# Side-chain changes in a minibinder against a ChsH2 OB-fold protein

This site on a bacterial ChsH2 C-terminal OB-fold domain-containing protein posed a problem of mixed chemistry. Its strands and helices carried nonpolar side chains, while its loops combined aromatic rings and charges with exposed backbone. A binder had to cover the greasy surface without leaving buried polar groups short of hydrogen-bond partners.

Target sequence: MPEDFDRADCFTVEGKMALPYTYFAGKVGSRFITTLRDQKKILGVKCKTCNKVFVPPRQTCALCMEDVRENWVELKNEGEVTNYTVVRYDDRHLPRKAPFILAMVKLAGADTPMVHILEGIRPEKVKIGLKVKPVFAKEPTNTILDIDHFEPL

Starting minibinder, 91 residues: GGFHFPFISFEFLFFIQQQAETIAMNRDNPDKAFAAIKRDLEDYDDSDFDEDFSKEEILELAVEFYREIEKNGYDQQELFKYFVENIIDPS

In silico complex, binder last:
């Protein structure tokens, strides 16, 4: 049983919780996370054929099927809400107690949104197009929560 | 029906967002969407999954997303919202 989760355990070494699903970011995700942690920069990848910029980064362009894992670009630390939902249930693995807002945030320069926590605004005030900025974690988590949340500009 | 996960990491949510994105971008070509998803999953070790998170179950989630696009005309963000609200089972 523990041997089946070796890769998850590797990700807990730097204070990250033993969350086996961090491996869904793959090798591309490791560079994304370390750059976020160390430089407070949000990276994406750009497809050279269709020019789409994917954030979070991925290995394969969803449209062109091309390998994009080395095509790094830096995004601006500002974006807008393109969708959201209010999570009204608790789970020990969720980063917040309910209720909290999960938003899809499209960073300036990106062609895809990323999911993250939205704070600093009541749910009934959230609108599509709301301008937001990241707030970076004070202590490294070695996860996407090194962006602690997004908040209104 | 669908995927009910006892272990929900925040990183899993953005992986699911990427699958919804792939499907939405290839709405008229499901074989291409599934090929892209399978290719991205090759970056992962089989030991990164348990019985509730097999690569096959990820592909089954992609089929569910495609069916919801056909049924409701969802875009990528609506499909992700559907997943958070209807497929994750907190109990």
């Amino acid at each position: 049983m523990p041997e089946d989760f070796d890769r998850a355990d590797c990700f807990t070494v730097e204070g990250k919780m033993a969350l086996p699903y961090t491996y869904f970011a793959g090798k591309v995700g490791s560079r994304f996370i370390t750059t976020l942690r160390d430089q407070k920069k949000i990276l994406g990848v750009k497809c050279k054929t269709c020019n789409k910029v994917f954030v979070p980064p991925r290995q394969t362009c969803a449209l062109c099927m091309e390998d994009v894992r080395e095509n790094w670009v830096e995004l601006k630390n500002e974006g807008e809400v393109t969708n959201y939902t209010v999570v009204r249930y608790d789970d020990r693995h969720l980063p917040r107690k309910a209720p909290f807002i999960l938003a899809m945030v499209k960073l300036a320069g990106a062609d895809t949104p990323m999911v993250h926590i939205l704070e600093g605004i009541r749910p009934e005030k959230v609108k599509i197009g709301l301008k937001v900025k990241p707030v970076f974690a004070k202590e490294p988590t070695n996860t996407i929560l090194d962006i602690d949340h997004f908040e209104p500009l | 029906g669908g995927f009910h996960f006892p272990f929900i990491s925040f990183e899993f949510l953005f992986f699911i967002q990427q699958q919804a994105e792939t499907i939405a971008m290839n709405r008229d070509n499901p074989d291409k969407a599934f090929a892209a998803i399978k290719r991205d999953l090759e970056d992962y070790d089989d030991s990164d999954f348990d019985e509730d998170f097999s690569k096959e179950e990820i592909l089954e989630l992609a089929v569910e997303f495609y069916r919801e696009i056909e049924k409701n005309g969802y875009d990528q963000q609506e499909l992700f919202k559907y997943f958070v609200e209807n497929i994750i089972d907190p109990s």

Every structure and outcome here was computed, and none came from measurement. Each mutant was compared with the parent sequence, meaning the best design up to that point.

## P6R, F10L and Q18I

The mutant carrying P6R, F10L and Q18I outperformed the starting design in silico and became the parent sequence. On binder helix 1, Leu10 kept the contacts of Phe10 with target Pro95, Ile117, Ile144 and Leu145, but no longer reached Leu102 or His116. Binder Gln18 had hydrogen-bonded to the backbone of target Pro56 and Pro57, whereas Ile18 rested against Pro56 and Arg58. Binder loop position 6 had no stable contact in either form.

Aliphatic side chains may have fitted these patches better, but the binder also shifted, and no single change could be credited.

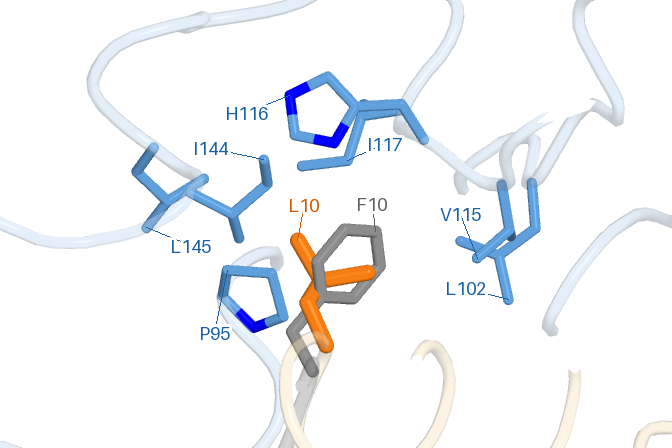
F10L, with the old side chain in gray, the new one in orange and target residues including Pro95, Ile117, Ile144 and Leu145 in blue. Dashes in these pictures mark polar contacts in a single prediction; the text counts only contacts that most of the models share.

## F7K

F7K brought a large predicted gain and was carried forward. In the binder's N-terminal loop, Phe7 had touched target His93, while Lys7 lay against both His93 and Tyr23. The binder moved, and its Val84 backbone gained a hydrogen bond to target Tyr89. Lysine may have suited this spot because its methylene chain can lie along aromatic rings while its charge stays in water.

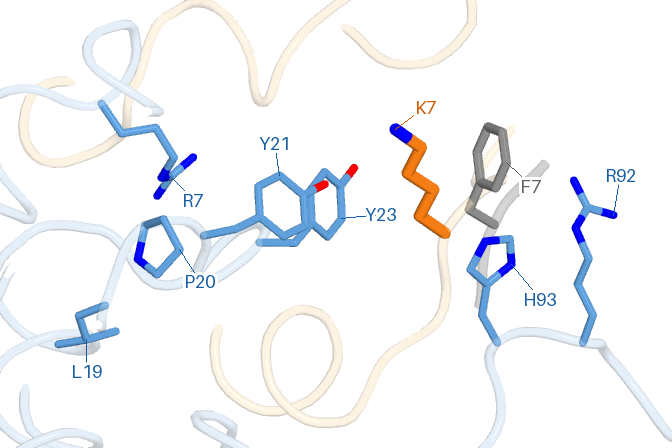
F7K with target residues including Tyr21, Tyr23, Arg92 and His93.

## S47E

The S47E mutant scored below the parent sequence and was dropped. Ser47, in a binder loop, had only grazed target Arg7, and Glu47 only grazed target Tyr23. The hydrogen bond from the binder's Val84 backbone to target Tyr89 disappeared, but the contacts at position 47 offered little explanation.

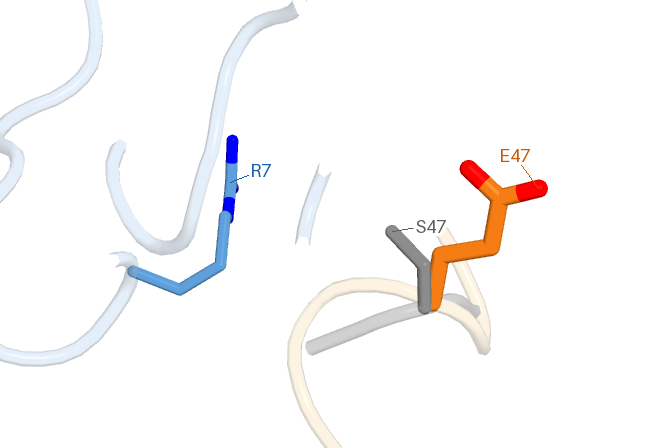
S47E with target Arg7.

## Y74L

Y74L was predicted to be very harmful and was not kept. Neither residue at this binder loop position made lasting contact with the target. Even so, the binder shifted: its Gln77 lost contact with target Thr82 and Pro113, and its Lys81 left target Thr85. The tyrosine may have helped to position the adjacent helix 4 from within the binder.

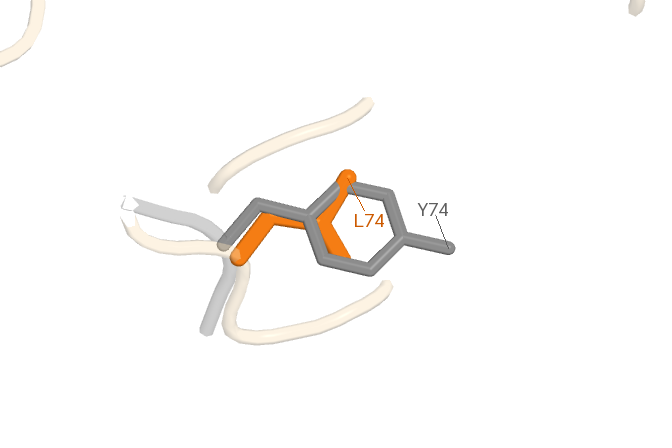
Y74L, with the old binder laid onto the new pose and no target residue close enough to draw.

## D48F, Q77E and F80W

Together, D48F, Q77E and F80W scored far below the parent sequence, which stayed in place. Binder loop residue Asp48 had hydrogen-bonded to the backbone of target Phe24, a bond that a phenyl ring cannot make. On binder helix 4, Glu77 lost the hold that Gln77 had on target Thr82, Asn83, Met104 and Pro113. Binder Trp80 stayed on target Met104 but left Val115 for Asn83, Tyr84 and Thr85. The bulky indole may have displaced its neighbor on the helix, though the three effects could not be separated.

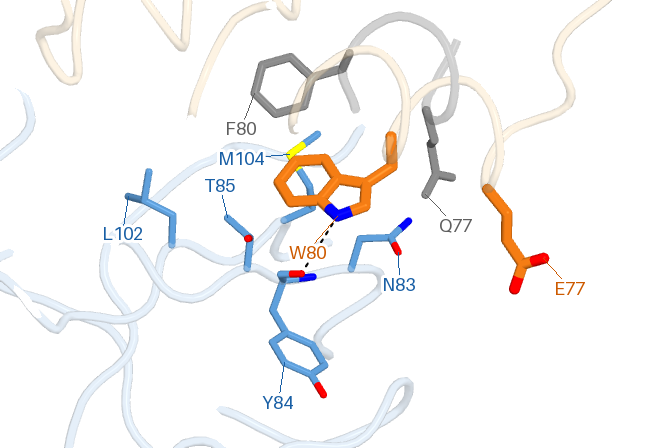
F80W and Q77E with target Asn83, Tyr84, Thr85, Leu102 and Met104, the old binder laid onto the new pose.

## E21P, A36L, R39F and D48I

Combining E21P, A36L, R39F and D48I gave a large predicted loss, and the mutant was discarded. It could not be placed reliably on the target, so its contacts were unknown. In the parent sequence, binder Glu21 had formed a salt bridge with target Arg58, and binder Arg39 and Asp48 had bonded to the backbone of target Met65 and Phe24, respectively. Nonpolar replacements could supply none of these interactions, and proline may also have distorted helix 1.

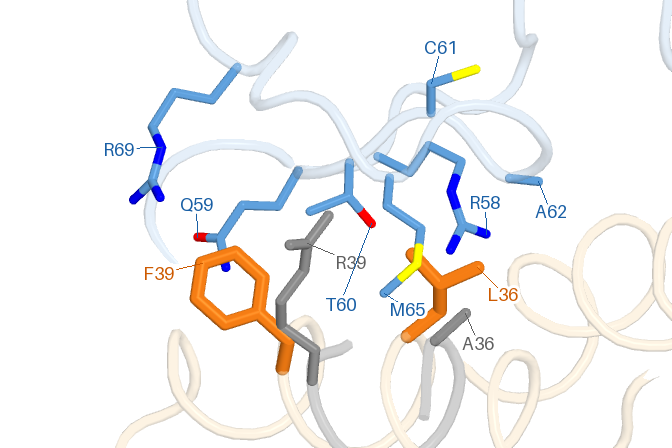
R39F and A36L with target residues including Gln59, Thr60, Ala62 and Met65.

## A35K, A36I, R39K and Q77E

The mutant with A35K, A36I, R39K and Q77E scored above the parent sequence and replaced it. On binder helix 2, Lys35 lay against target Met65, which alanine had scarcely reached, and Ile36 added target Thr60 to the existing contacts with Ala62 and Met65. Binder Lys39 kept its backbone hydrogen bond to target Gln59 but gave up arginine's contacts with Thr60 and Met65. Binder Glu77 retained all the partners of Gln77, including the hydrogen bond to target Thr82.

Fuller coverage of the target loop around Met65 was a plausible source of the gain, although no change was isolated.

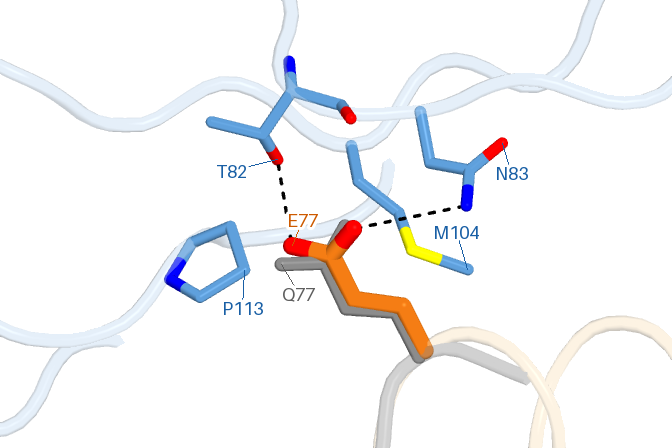
Q77E with target Thr82, Asn83, Met104 and Pro113.

## K7Q, E11P, E21R and D40N

With K7Q, E11P, E21R and D40N, the design underperformed in silico and was set aside. Glu11, on binder helix 1, had contacted target Thr22, Ala25, Thr143 and Ile144 and bonded to the Ile144 backbone. Pro11 merely brushed target Tyr23 and Phe24. Binder Gln7 lost target Tyr23, and the charge reversal at binder position 21 removed the salt bridge to target Arg58. Binder Asn40 preserved the hydrogen bonds to target Thr60, so the other changes seemed likelier causes.

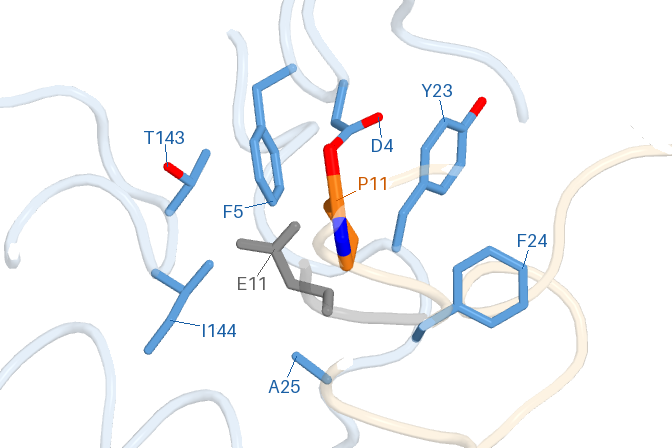
E11P with target residues including Tyr23, Phe24, Ala25, Thr143 and Ile144.

## E11V

E11V alone caused a large predicted loss, so the glutamate stayed. Binder Val11 settled against target Tyr23 and Phe24 instead of spanning Thr22, Ala25, Thr143 and Ile144, and the binder shifted. Valine is short and its side chain cannot hydrogen-bond to the target's Ile144 backbone. As with proline, the result suggested that this position needed both reach and a polar tip.

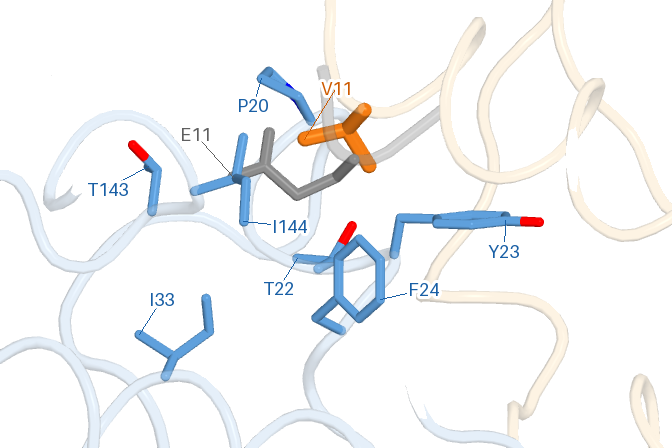
E11V with target residues including Thr22, Tyr23, Phe24, Thr143 and Ile144.

## Q17I, K35M and F80I

The combination of Q17I, K35M and F80I fell far below the parent sequence in silico and was rejected. Gln17, on binder helix 1, had hydrogen-bonded to the backbone of target Pro113 and Val115. Ile17 offered only nonpolar contact with target Met104 and Val115, possibly leaving those backbone groups unsatisfied. Binder Ile80 kept target Met104 but lost Val115, while binder Met35 touched target Met65 as lysine had. The contacts pointed to positions 17 and 80 without distinguishing between them.

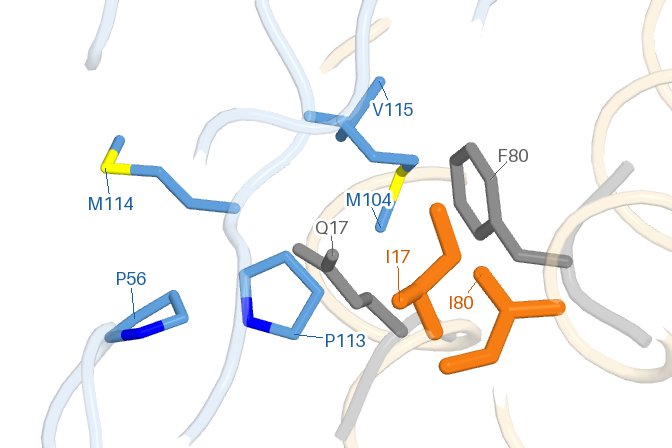
Q17I and F80I with target Pro56, Met104, Pro113, Met114 and Val115.

## F14W, E21D, D48F and K81D

F14W, E21D, D48F and K81D were jointly predicted to be very harmful, and none was adopted. On binder helix 1, Trp14 kept the nonpolar partners of Phe14 and added a hydrogen bond to the backbone of target Val115, while Asp21 still paired with target Arg58. Binder Phe48, however, had no persistent contact, and Asp81 on helix 4 bonded to target Asn83 without covering Thr85 and Met104 as lysine had. These losses may have outweighed the added bond.

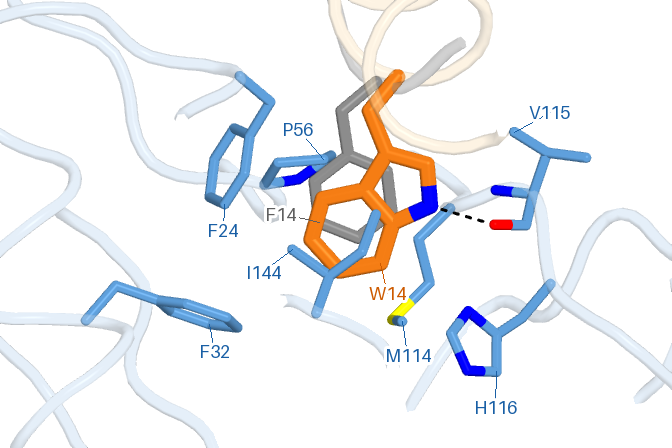
F14W with target residues including Phe32, Pro56, Met114, Val115 and Ile144.

## L13S, F15L, D40F and F80Y

A mutant bearing L13S, F15L, D40F and F80Y greatly underperformed in silico and went no further. On binder helix 2, Phe40 touched target Tyr23 and Gln59 in place of aspartate's hydrogen bonds to Thr60. Binder Leu15 moved from target Phe24 to Tyr23, and binder Tyr80 exchanged target Val115 for Pro113. Binder position 13 made only glancing contact before and after. Losing the Thr60 anchor may have contributed, but the whole pose moved, which obscured the cause.

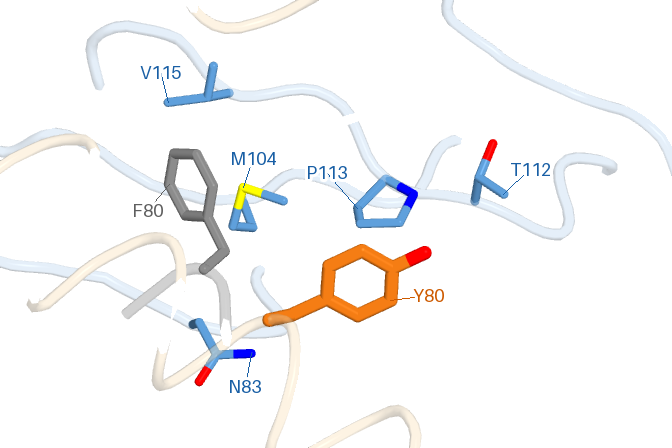
F80Y with target Asn83, Met104, Thr112, Pro113 and Val115.

## I8L, M25E and F80W

I8L, M25E and F80W produced a large predicted loss, leaving the parent sequence unchanged. Met25, on binder helix 1, had covered target Phe54, Ala62 and Leu63. Glu25 lost Phe54, and its charge probably suited this nonpolar patch poorly. Binder loop residue Leu8 traded target Asp91 for Tyr89. Binder Trp80 kept target Met104 and Val115 and gained a hydrogen bond to Asn83 in a shifted pose. Both mutants containing Trp80 fared badly, but each carried other changes.

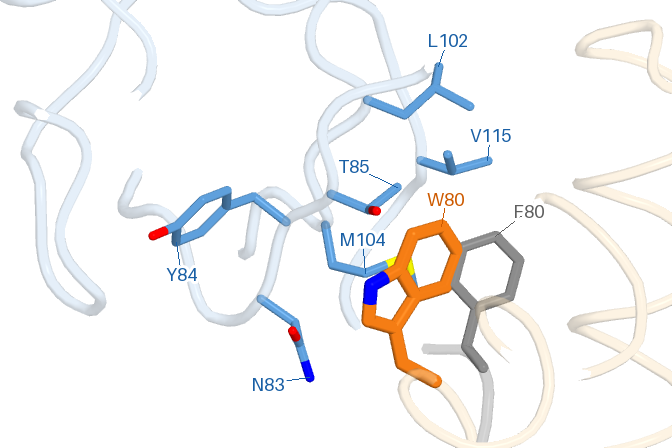
F80W with target residues including Asn83, Thr85, Met104 and Val115.

## D48F

On its own, D48F scored below the parent sequence and was not retained. Binder Asp48 had hydrogen-bonded to target Tyr21 and the Phe24 backbone, whereas Phe48 only leaned on target Tyr23. Despite its aromatic rings, this target loop appeared to prefer a hydrogen-bonding partner here. That agreed with the losses in every combination that made position 48 nonpolar.

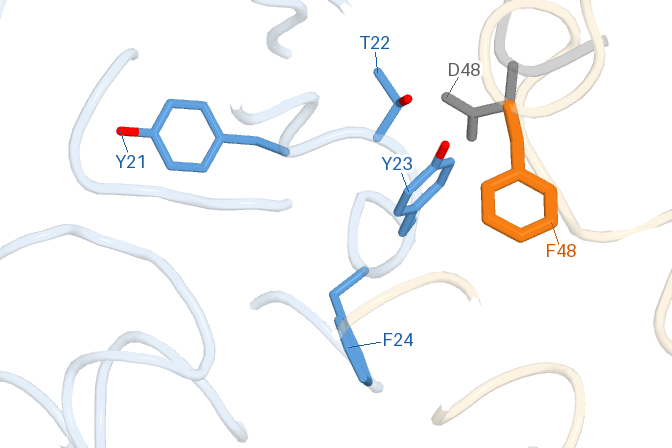
D48F with target Tyr21, Thr22, Tyr23 and Phe24.

## E21D

E21D was predicted to be harmful, and Glu21 was kept. On binder helix 1, Asp21 preserved both the salt bridge to target Arg58 and the contact with Thr112. Elsewhere, binder Glu11 lost target Thr143, and binder Lys81 lost its hydrogen bond to target Asn83. The shorter side chain may have held the salt bridge at some cost to the wider fit, but its own contacts did not explain the result.

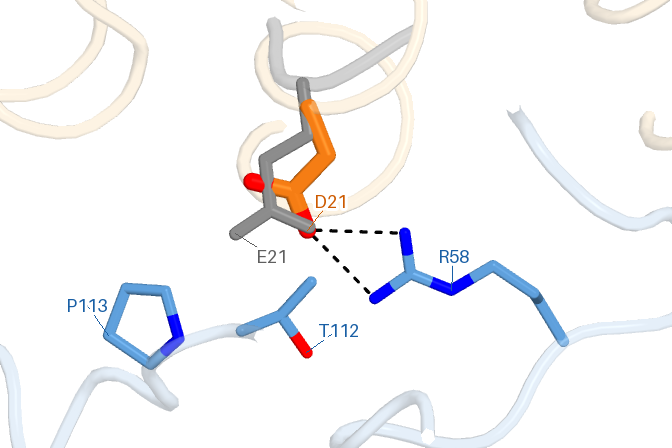
E21D with target Arg58, Thr112 and Pro113.

## The resulting design

The best design overall was the mutant that added A35K, A36I, R39K and Q77E to the earlier P6R, F10L, Q18I and F7K. It scored far above the starting design, and its interface was predicted with confidence.

Final sequence: GGFHFRKISLEFLFFIQIQAETIAMNRDNPDKAFKIIKKDLEDYDDSDFDEDFSKEEILELAVEFYREIEKNGYDQEELFKYFVENIIDPS

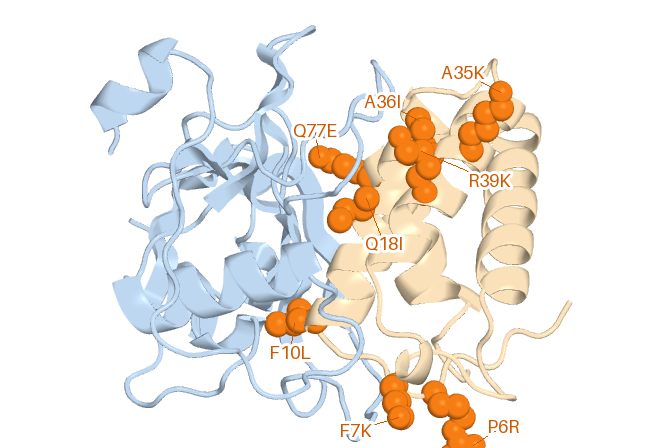
The whole final complex, with the target in pale blue, the binder in pale orange and side chains that differ from the start as orange spheres.

## What the predictions favored

Along binder helix 1, the predictions favored nonpolar side chains interspersed with long polar ones. Leu10, Phe14, Ile18 and Met25 covered the target surface around Pro95, Ile144, Pro56 and Phe54. Between them, binder Glu11 bonded to the backbone of target Ile144, binder Gln17 to that of target Pro113 and Val115, and binder Glu21 paired with target Arg58. Just before this helix, lysine in place of phenylalanine at position 7 gave the clearest predicted gain from a single change.

Elsewhere, the favored binder placed Lys35 and Ile36 against target Met65, with Asp40 hydrogen-bonded to target Thr60 and Asp48 to target Tyr21 and Phe24. Its helix 4 laid Glu77, Phe80 and Lys81 across the target strands around Met104.

Single changes argued against valine at binder position 11, aspartate at 21, glutamate at 47, phenylalanine at 48 and leucine at 74, even though Tyr74 lay outside the interface. Combined changes argued less directly against proline in helix 1, a charge at 25, nonpolar residues at 17 or 40, and replacing Phe80. Added nonpolar bulk accompanied predicted gains at positions 18 and 36, but usually accompanied losses where it removed a hydrogen bond to the target's backbone.